Scientist: One target arginine lies amid the nanobody's CDR3 contacts, meeting its backbone while close to a binder arginine. The target is a bacterial RNA 2',3'-cyclic phosphodiesterase.

Target sequence: MSLPCNPEGLRRLFLAVWPADAECRQLAELAANVAGRRRVRDANLHLTLVFLDATDAERLAAYETALAGLMVPTLVLILDRYGYWPRSRILWLGCSETPPALVDLVADLHRRLRGCGFSPEQRAFQAHVTLARNFPGPAPKQAPTASVHWPIEEVALVESLQGETGSYYRVVRSWPAGCSGG

Starting nanobody, numbered sequentially: DVQLVESGGGLVQPGGSLRLSCAASGFTFSGYLMSWFRQAPGKEREFIGAISGSGDNTYYAVSEKGRFTISRDNSKNTLYLQMNSLRPEDTAVYYCAARGSDFYDPGMDEKYYWGQGTLVTVSS

Here is the predicted structure of the unmutated complex.
């Protein structure tokens, strides 16, 4: 008798921004060039804002209430440097200068979530897109051949799920940036 | 390699208390969600509760609220389960489990690592 895939019965959630097709292709091309087969699948490329992780139904309801009316700023991310975390063996693409509007958005998300009892990670926010896992390092010496300019169109609440070939993601809901009609 | 070793099990009278420990090695402990499960003879393994990598968030099965407290000490790579007001129905093998849980990699492998278990007997 085998154990269930999710023995806790808790959903694994995070808040993120997701690239449109054009940005996704640019990120995927960079990932393929530097990491080959170790690269993250195109569909999984994203930038995490807040990691909620294990979430039961009561917490999910509280989070959705706390995020009601979230104002997502109009901003453009410029992803222009590689980074590498040797402990987790993660190759990533990040910002030389993190936009203040993004920092403020993450601070607002934390404020709302703390209001319903969420305790966010103590480590500082580091804007990044994971390009590859189990990467032997080091990060490429050269900067990316082109910066990825990524207009933020929404914040998504996303569930991380396990499939036969690894993790995949499902959007639970989203909050659009700025005025609709853009 | 990943190792999880439970200890602290034993014989205890109904109404008593017991504290279980799970010593972890082979991974960065603070990057893993840690959980307790139990399995009574002839029953399926049952979730008790979980604690986030930082220790700031805890989760409990509805049936166990109020009697059990999960904690962790990241400086000692150790997970704890404090069990109070024990009943004969709590007799089981208790397991700790670990899975990846990291802000910097939400897609971290969700495979679970399991300990060997420690037997708790609550004898009337």
């Amino acid at each position: 008798m085998s154990l269930p895939c999710n023995p806790e019965g808790l959903r694994r959630l995070f808040l993120a921004v997701w690239p449109a097709d054009a940005e996704c292709r640019q990120l995927a091309e960079l990932a393929a060039n530097v990491a080959g087969r170790r690269r993250v699948r195109d569909a999984n490329l994203h930038l995490t804002l807040v990691f909620l992780d294990a979430t039961d139904a009561e917490r999910l309801a509280a989070y959705e209430t706390a995020l009601a009316g979230l104002m997502v700023p109009t901003l453009v991310l410029i992803l222009d440097r590689y980074g590498y975390w040797p402990r987790s063996r993660i190759l990533w693409l990040g910002c030389s200068e993190t936009p203040p509007a993004l920092v403020d958005l993450v601070a607002d998300l934390h404020r709302r979530l703390r209001g319903c009892g969420f305790s966010p990670e103590q480590r500082a926010f580091q804007a990044h897109v994971t390009l590859a896992r189990n990467f032997p390092g080091p990060a490429p010496k050269q900067a990316p051949t082109a910066s990825v300019h990524w207009p933020i169109e929404e914040v998504a609440l996303v569930e991380s799920l396990q499939g036969e070939t690894g993790s995949y993601y499902r959007v639970v809901r989203s909050w659009p940036a700025g005025c609709s009609g853009g | 390699d990943v190792q999880l070793v439970e200890s602290g099990g034993g014989l205890v009278q109904p109404g008593g208390s017991l504290r279980l420990s799970c010593a972890a090695s082979g991974f960065t402990f603070s990057g893993y969600l840690m959980s307790w499960f139990r399995q009574a003879p002839g029953k399926e393994r049952e979730f008790i509760g979980a604690i986030s990598g930082s220790g700031d968030n805890t989760y409990y099965a509805v049936s166990e609220k109020g009697r059990f407290t999960i904690s962790r000490d990241n400086s000692k790579n150790t997970l704890y389960l404090q069990m109070n007001s024990l009943r004969p129905e709590d007799t089981a093998v208790y397991y700790c489990a670990a899975r990846g849980s990291d802000f910097y990699d939400p897609g971290m492998d969700e495979k679970y690592y399991w300990g060997q278990g420690t037997l708790v007997t609550v004898s009337s």

Colleague: All structures and binding effects here are model predictions, with no assay behind them. Each step is made from and compared with the reference, the best design so far.

Scientist: What does D105I/Y112F do?

Colleague: It is predicted to impair binding greatly, so the reference stays. Binder D105 forms a salt bridge with target R133, and binder Y112 hydrogen-bonds to target E8. Neither replacement side chain can make those bonds, though the variant cannot be placed reliably.

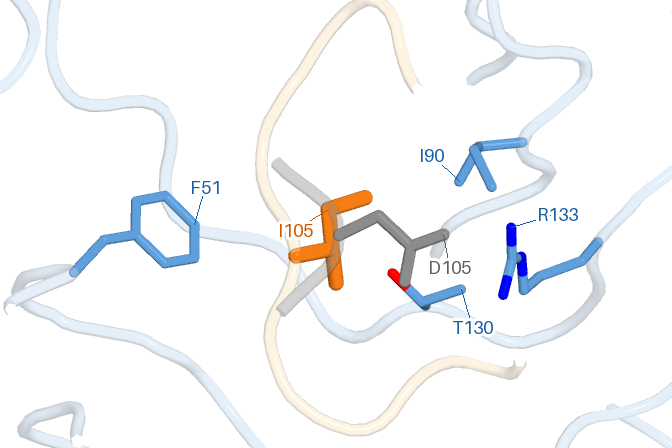
D105I near target I90 and R133, with the old side chain gray, the new one orange and target residues blue. Dashes in these pictures mark polar contacts in a single prediction; the text follows the consensus of the predictions, so the two can differ.

Scientist: And D56G/F103P?

Colleague: This step is predicted to improve binding greatly and becomes the reference. In CDR3, proline keeps the contact with target F51 and adds E121. In CDR2, glycine nearly lets go of target S119, while binder N57 gains target F118. Proline may steady the loop, but neither change is tested alone.

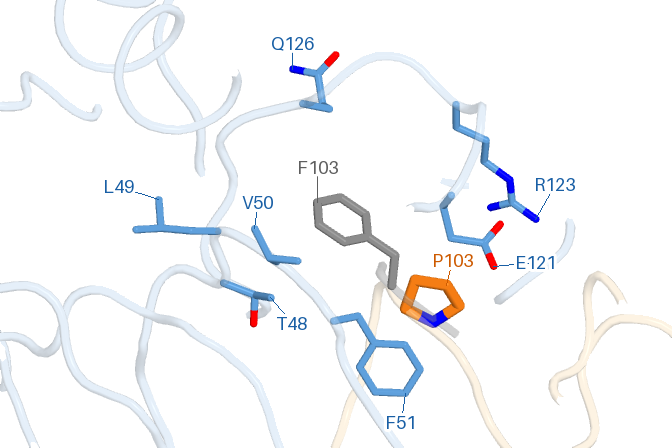
F103P near target F51, E121 and R123.

Scientist: What about A50R/D102E/D109E?

Colleague: A large impairment is predicted, and the changes are dropped. Binder A50 and D109 have no stable target contacts, and D102 only grazes target R12, F51 and S88. The variant has no trustworthy pose, and the contacts don't explain the loss.

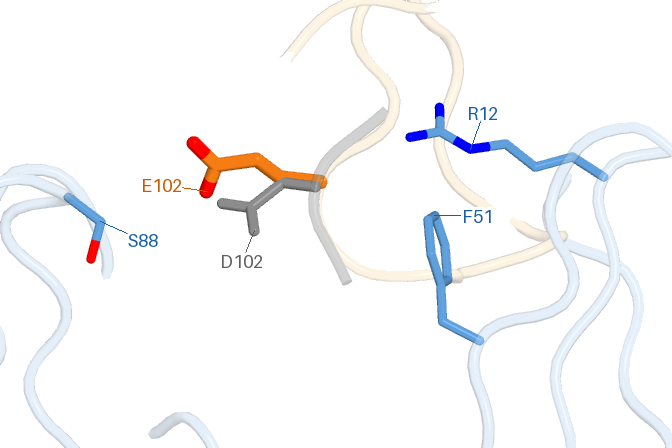
D102E overlaid on the reference pose, near target R12, F51 and S88.

Scientist: How does N57I/R99D fare?

Colleague: It is predicted to impair binding severely. In the unchanged reference, binder N57 bonds to target S119's backbone, and binder R99 pairs with target E8 and D53. Aspartate might repel those acids, although the variant's placement is uncertain.

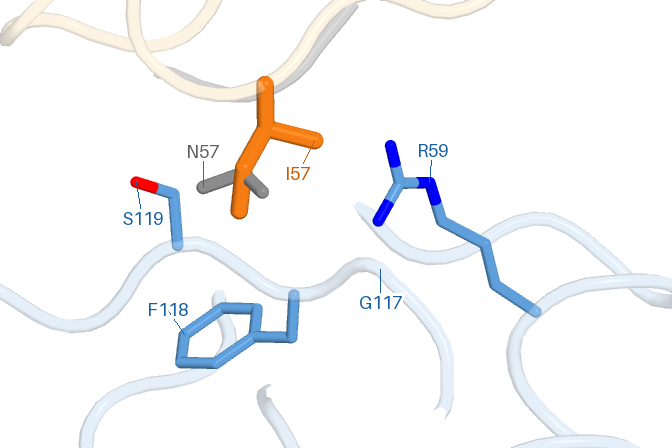
N57I overlaid on the reference pose, near target F118 and S119.

Scientist: And N57T/E110K/Y112V?

Colleague: These are predicted to impair binding and aren't kept. Threonine loses the bond to target S119, and valine keeps target P7 but loses E8. Lysine turns a salt bridge with target R12, the arginine you mentioned, into a meeting of like charges. Any of these could contribute.

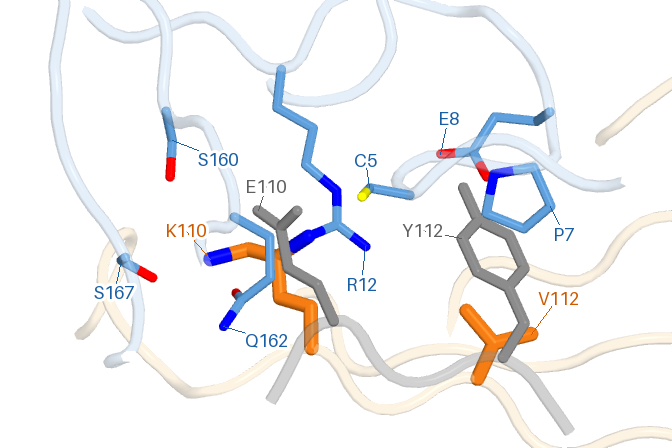
E110K/Y112V near target P7, E8, R12 and Q162.

Scientist: What comes of L33F/P106D?

Colleague: The pair is predicted to improve binding and is carried forward. In CDR1, phenylalanine rests against target E8 and A54, which leucine only brushes. Binder P106 lies against target F14 and F51; aspartate keeps F51 and hydrogen-bonds to target H46 and T48, suggesting this partly aromatic pocket welcomes a polar group. Target E8 also gains a bond from binder S35 and loses its salt bridge with binder R99.

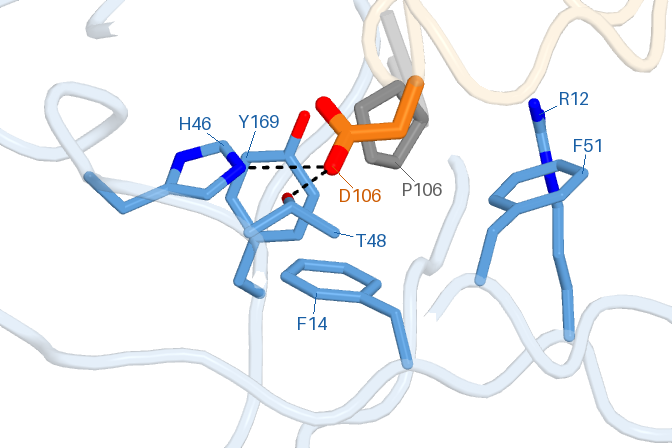
P106D near target F14, H46, T48 and F51.

Scientist: What about D102V/Y112F?

Colleague: That is predicted to impair binding sharply, so the reference holds. Valine gives up a faint contact with target F51. Phenylalanine still lies against target P7 and E8 but lacks the hydroxyl that bonds to E8. That bond may matter, since every replacement of binder Y112 removes it and fares worse, though always alongside other changes.

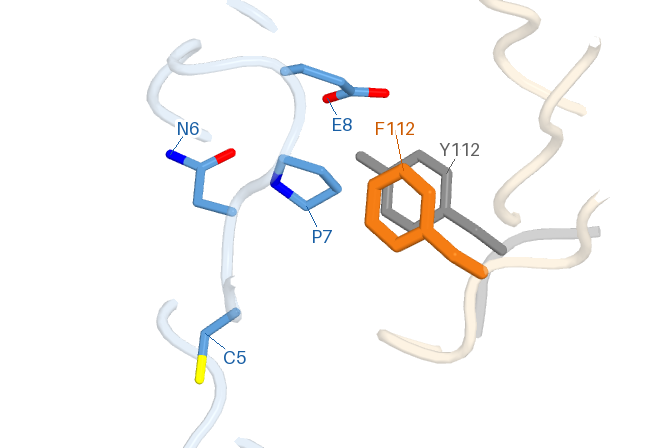
Y112F near target P7 and E8.

Scientist: And R99Q/G100K?

Colleague: They are predicted to impair binding greatly and are discarded. Glutamine relieves the like-charge contact with target R12 but loses the salt bridge to target D53. Binder F33, S35 and F37 also lose contacts with target E8. A backbone bond from the lysine to target R12 apparently cannot compensate.

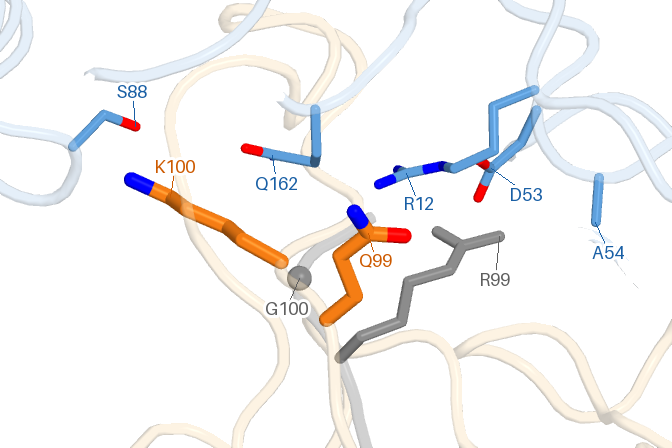
R99Q/G100K near target R12 and D53.

Scientist: What does T58K/D102W do?

Colleague: It is predicted to impair binding, leaving the reference in place. Lysine preserves the backbone bond to target R59, and tryptophan gains packing against target F51 and R123. However, binder S101 and S35 lose their bonds to target D53 and E8, respectively, which may outweigh the gains.

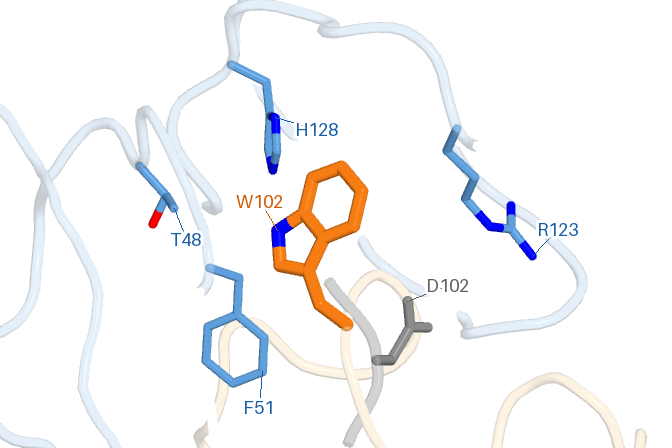
D102W near target F51 and R123.

Scientist: How about F33G/N57S/D102E?

Colleague: Binding is predicted to be severely impaired, so none is kept. Glycine removes the ring lying against target E8 and A54, while serine shortens a residue that bonds to target S119 and E121. Binder D102 only skims target F51. With no dependable pose for the variant, the cause remains uncertain.

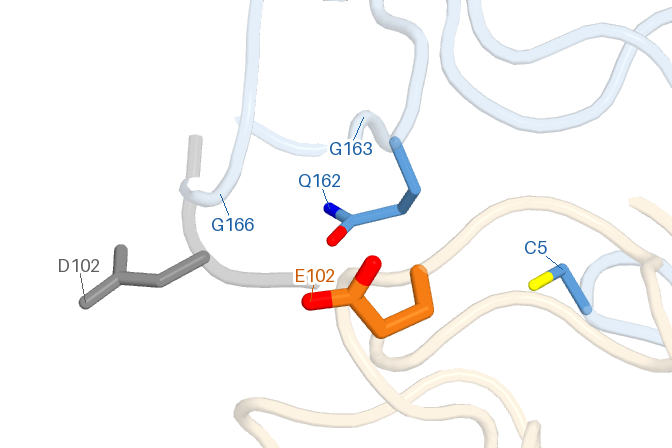
D102E overlaid on the reference pose, with target C5, Q162 and G166.

Scientist: And N57K/S101D/E110Q?

Colleague: This step is predicted to impair binding greatly and is set aside. Lysine loses the bonds to target S119 and E121. Aspartate puts a negative charge beside target D53, where serine offers a hydrogen bond. Glutamine gains bonds to target S160 but surrenders the salt bridge with target R12. Poorer charge matching is a plausible cause.

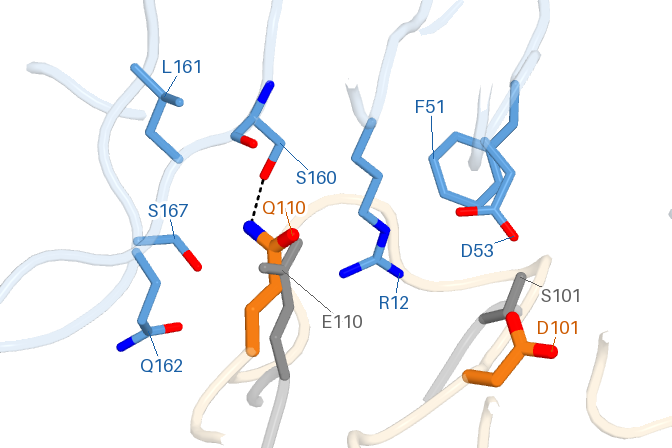
S101D/E110Q near target R12, D53, S160 and Q162.

Scientist: What happens with G56H/T58Q/G100L?

Colleague: Together they are predicted to improve binding, giving a new reference. Histidine lies against target S119 and hydrogen-bonds to it, where glycine hardly reaches. Glutamine retains the backbone bond to target R59, and leucine makes no lasting target contact. Binder G107 and E110 gain backbone bonds to target S167 and Q162, so the benefit may be spread across both loops.

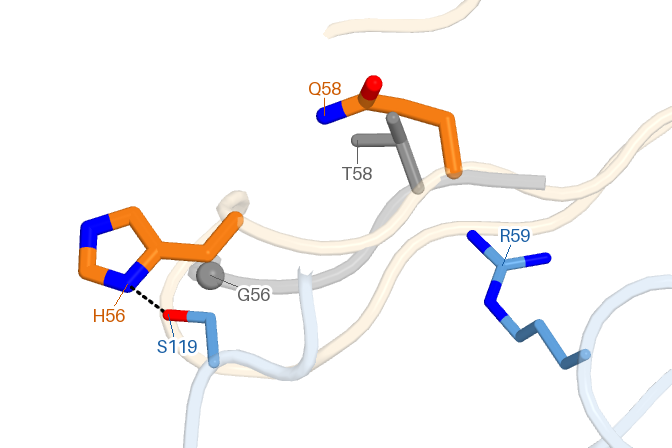
G56H/T58Q near target R59 and S119.

Scientist: And Y59R/R99H?

Colleague: The prediction is a large impairment, and the reference stands. Binder Y59 nestles against target L10, A54 and R59 and bonds to A54's backbone. Arginine there might repel target R59, while the shorter, mostly neutral histidine probably cannot replace binder R99's salt bridge to target D53. No reliable pose is available to check this.

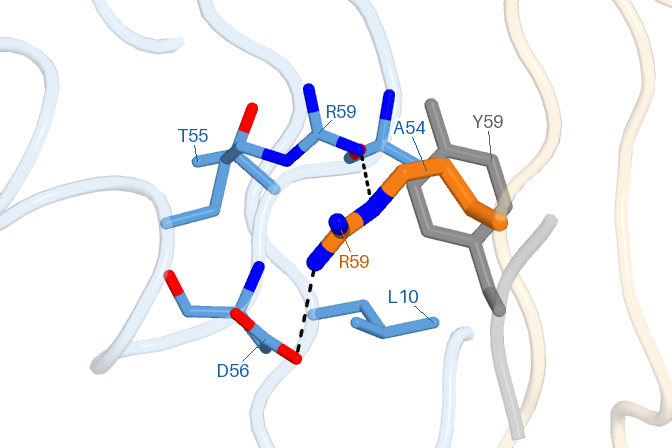
Binder Y59R near target L10, A54 and R59.

Scientist: What about P103Y/D105Y/D106Y?

Colleague: The tyrosines are predicted to impair binding and aren't retained. Binder Y103 contacts target T48 and F51, but binder Y105 loses the salt bridge to target R133, and binder Y106 loses the bonds to target H46 and T48. Bulky rings seem poor substitutes for those acids.

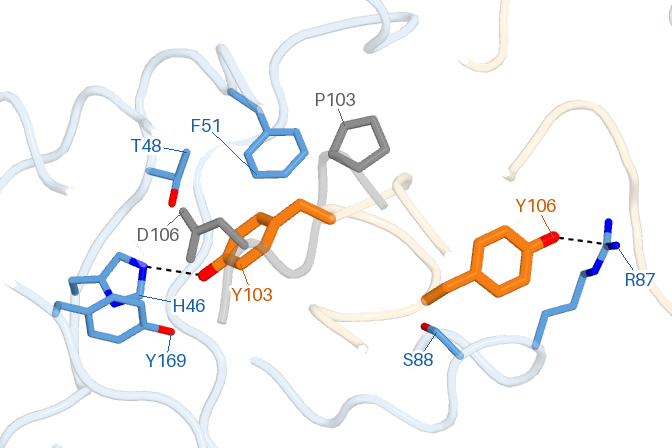
P103Y/D106Y near target H46, T48 and F51, with the old binder overlaid on the new pose.

Scientist: And D102F/Y104W?

Colleague: They are predicted to impair binding greatly. Phenylalanine adds packing against target F51, E121 and R123. Tryptophan keeps target W85 but loses tyrosine's bonds to target A124 and H128. Binder S101 also loses its bond to target D53, as in the D102W step, so the added bulk may displace the loop.

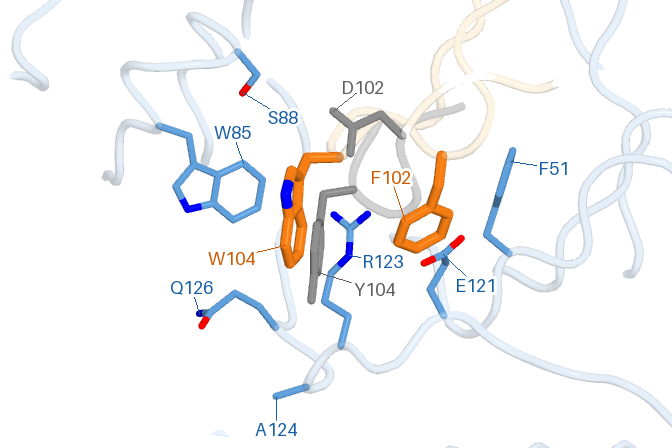
D102F/Y104W near target F51, W85, R123 and A124.

Scientist: Which design is best overall?

Colleague: The one carrying L33F/D56H/T58Q/G100L/F103P/P106D. It is predicted to improve binding greatly over the start, with a confidently modelled interface.

Its sequence: DVQLVESGGGLVQPGGSLRLSCAASGFTFSGYFMSWFRQAPGKEREFIGAISGSGHNQYYAVSEKGRFTISRDNSKNTLYLQMNSLRPEDTAVYYCAARLSDPYDDGMDEKYYWGQGTLVTVSS

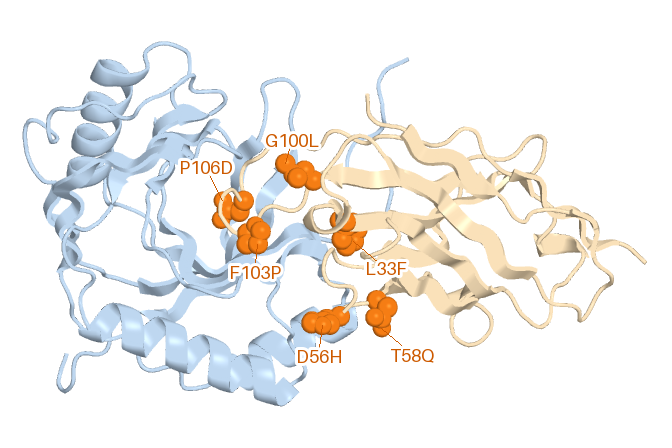
The whole final complex, with the target pale blue, the binder pale orange and side chains that differ from the start as orange spheres.

Scientist: So what does this target want from a binder?

Colleague: The predictions favor matched charges along CDR3: binder R99 and a neutral S101 facing target D53, binder D105 facing target R133, and binder E110 facing target R12. They also favor proline at binder 103 against target F51, and aspartate at binder 106 bonding to target H46 and T48.

Around these, the preferred binder has tyrosines at 59, 104 and 112 that combine packing with hydrogen bonds, phenylalanine at 33, and polar H56 and N57 beside target S119. Its framework F37, F47 and W114 cover the target's N-terminal loop.

Because the changes come in groups, each preference is an inference. The predictions argue against adding like charges beside target R12 or D53, and against trading polar bonds for bulk. They also suggest keeping binder D102: its final contacts are slight, yet every step replacing it fares worse.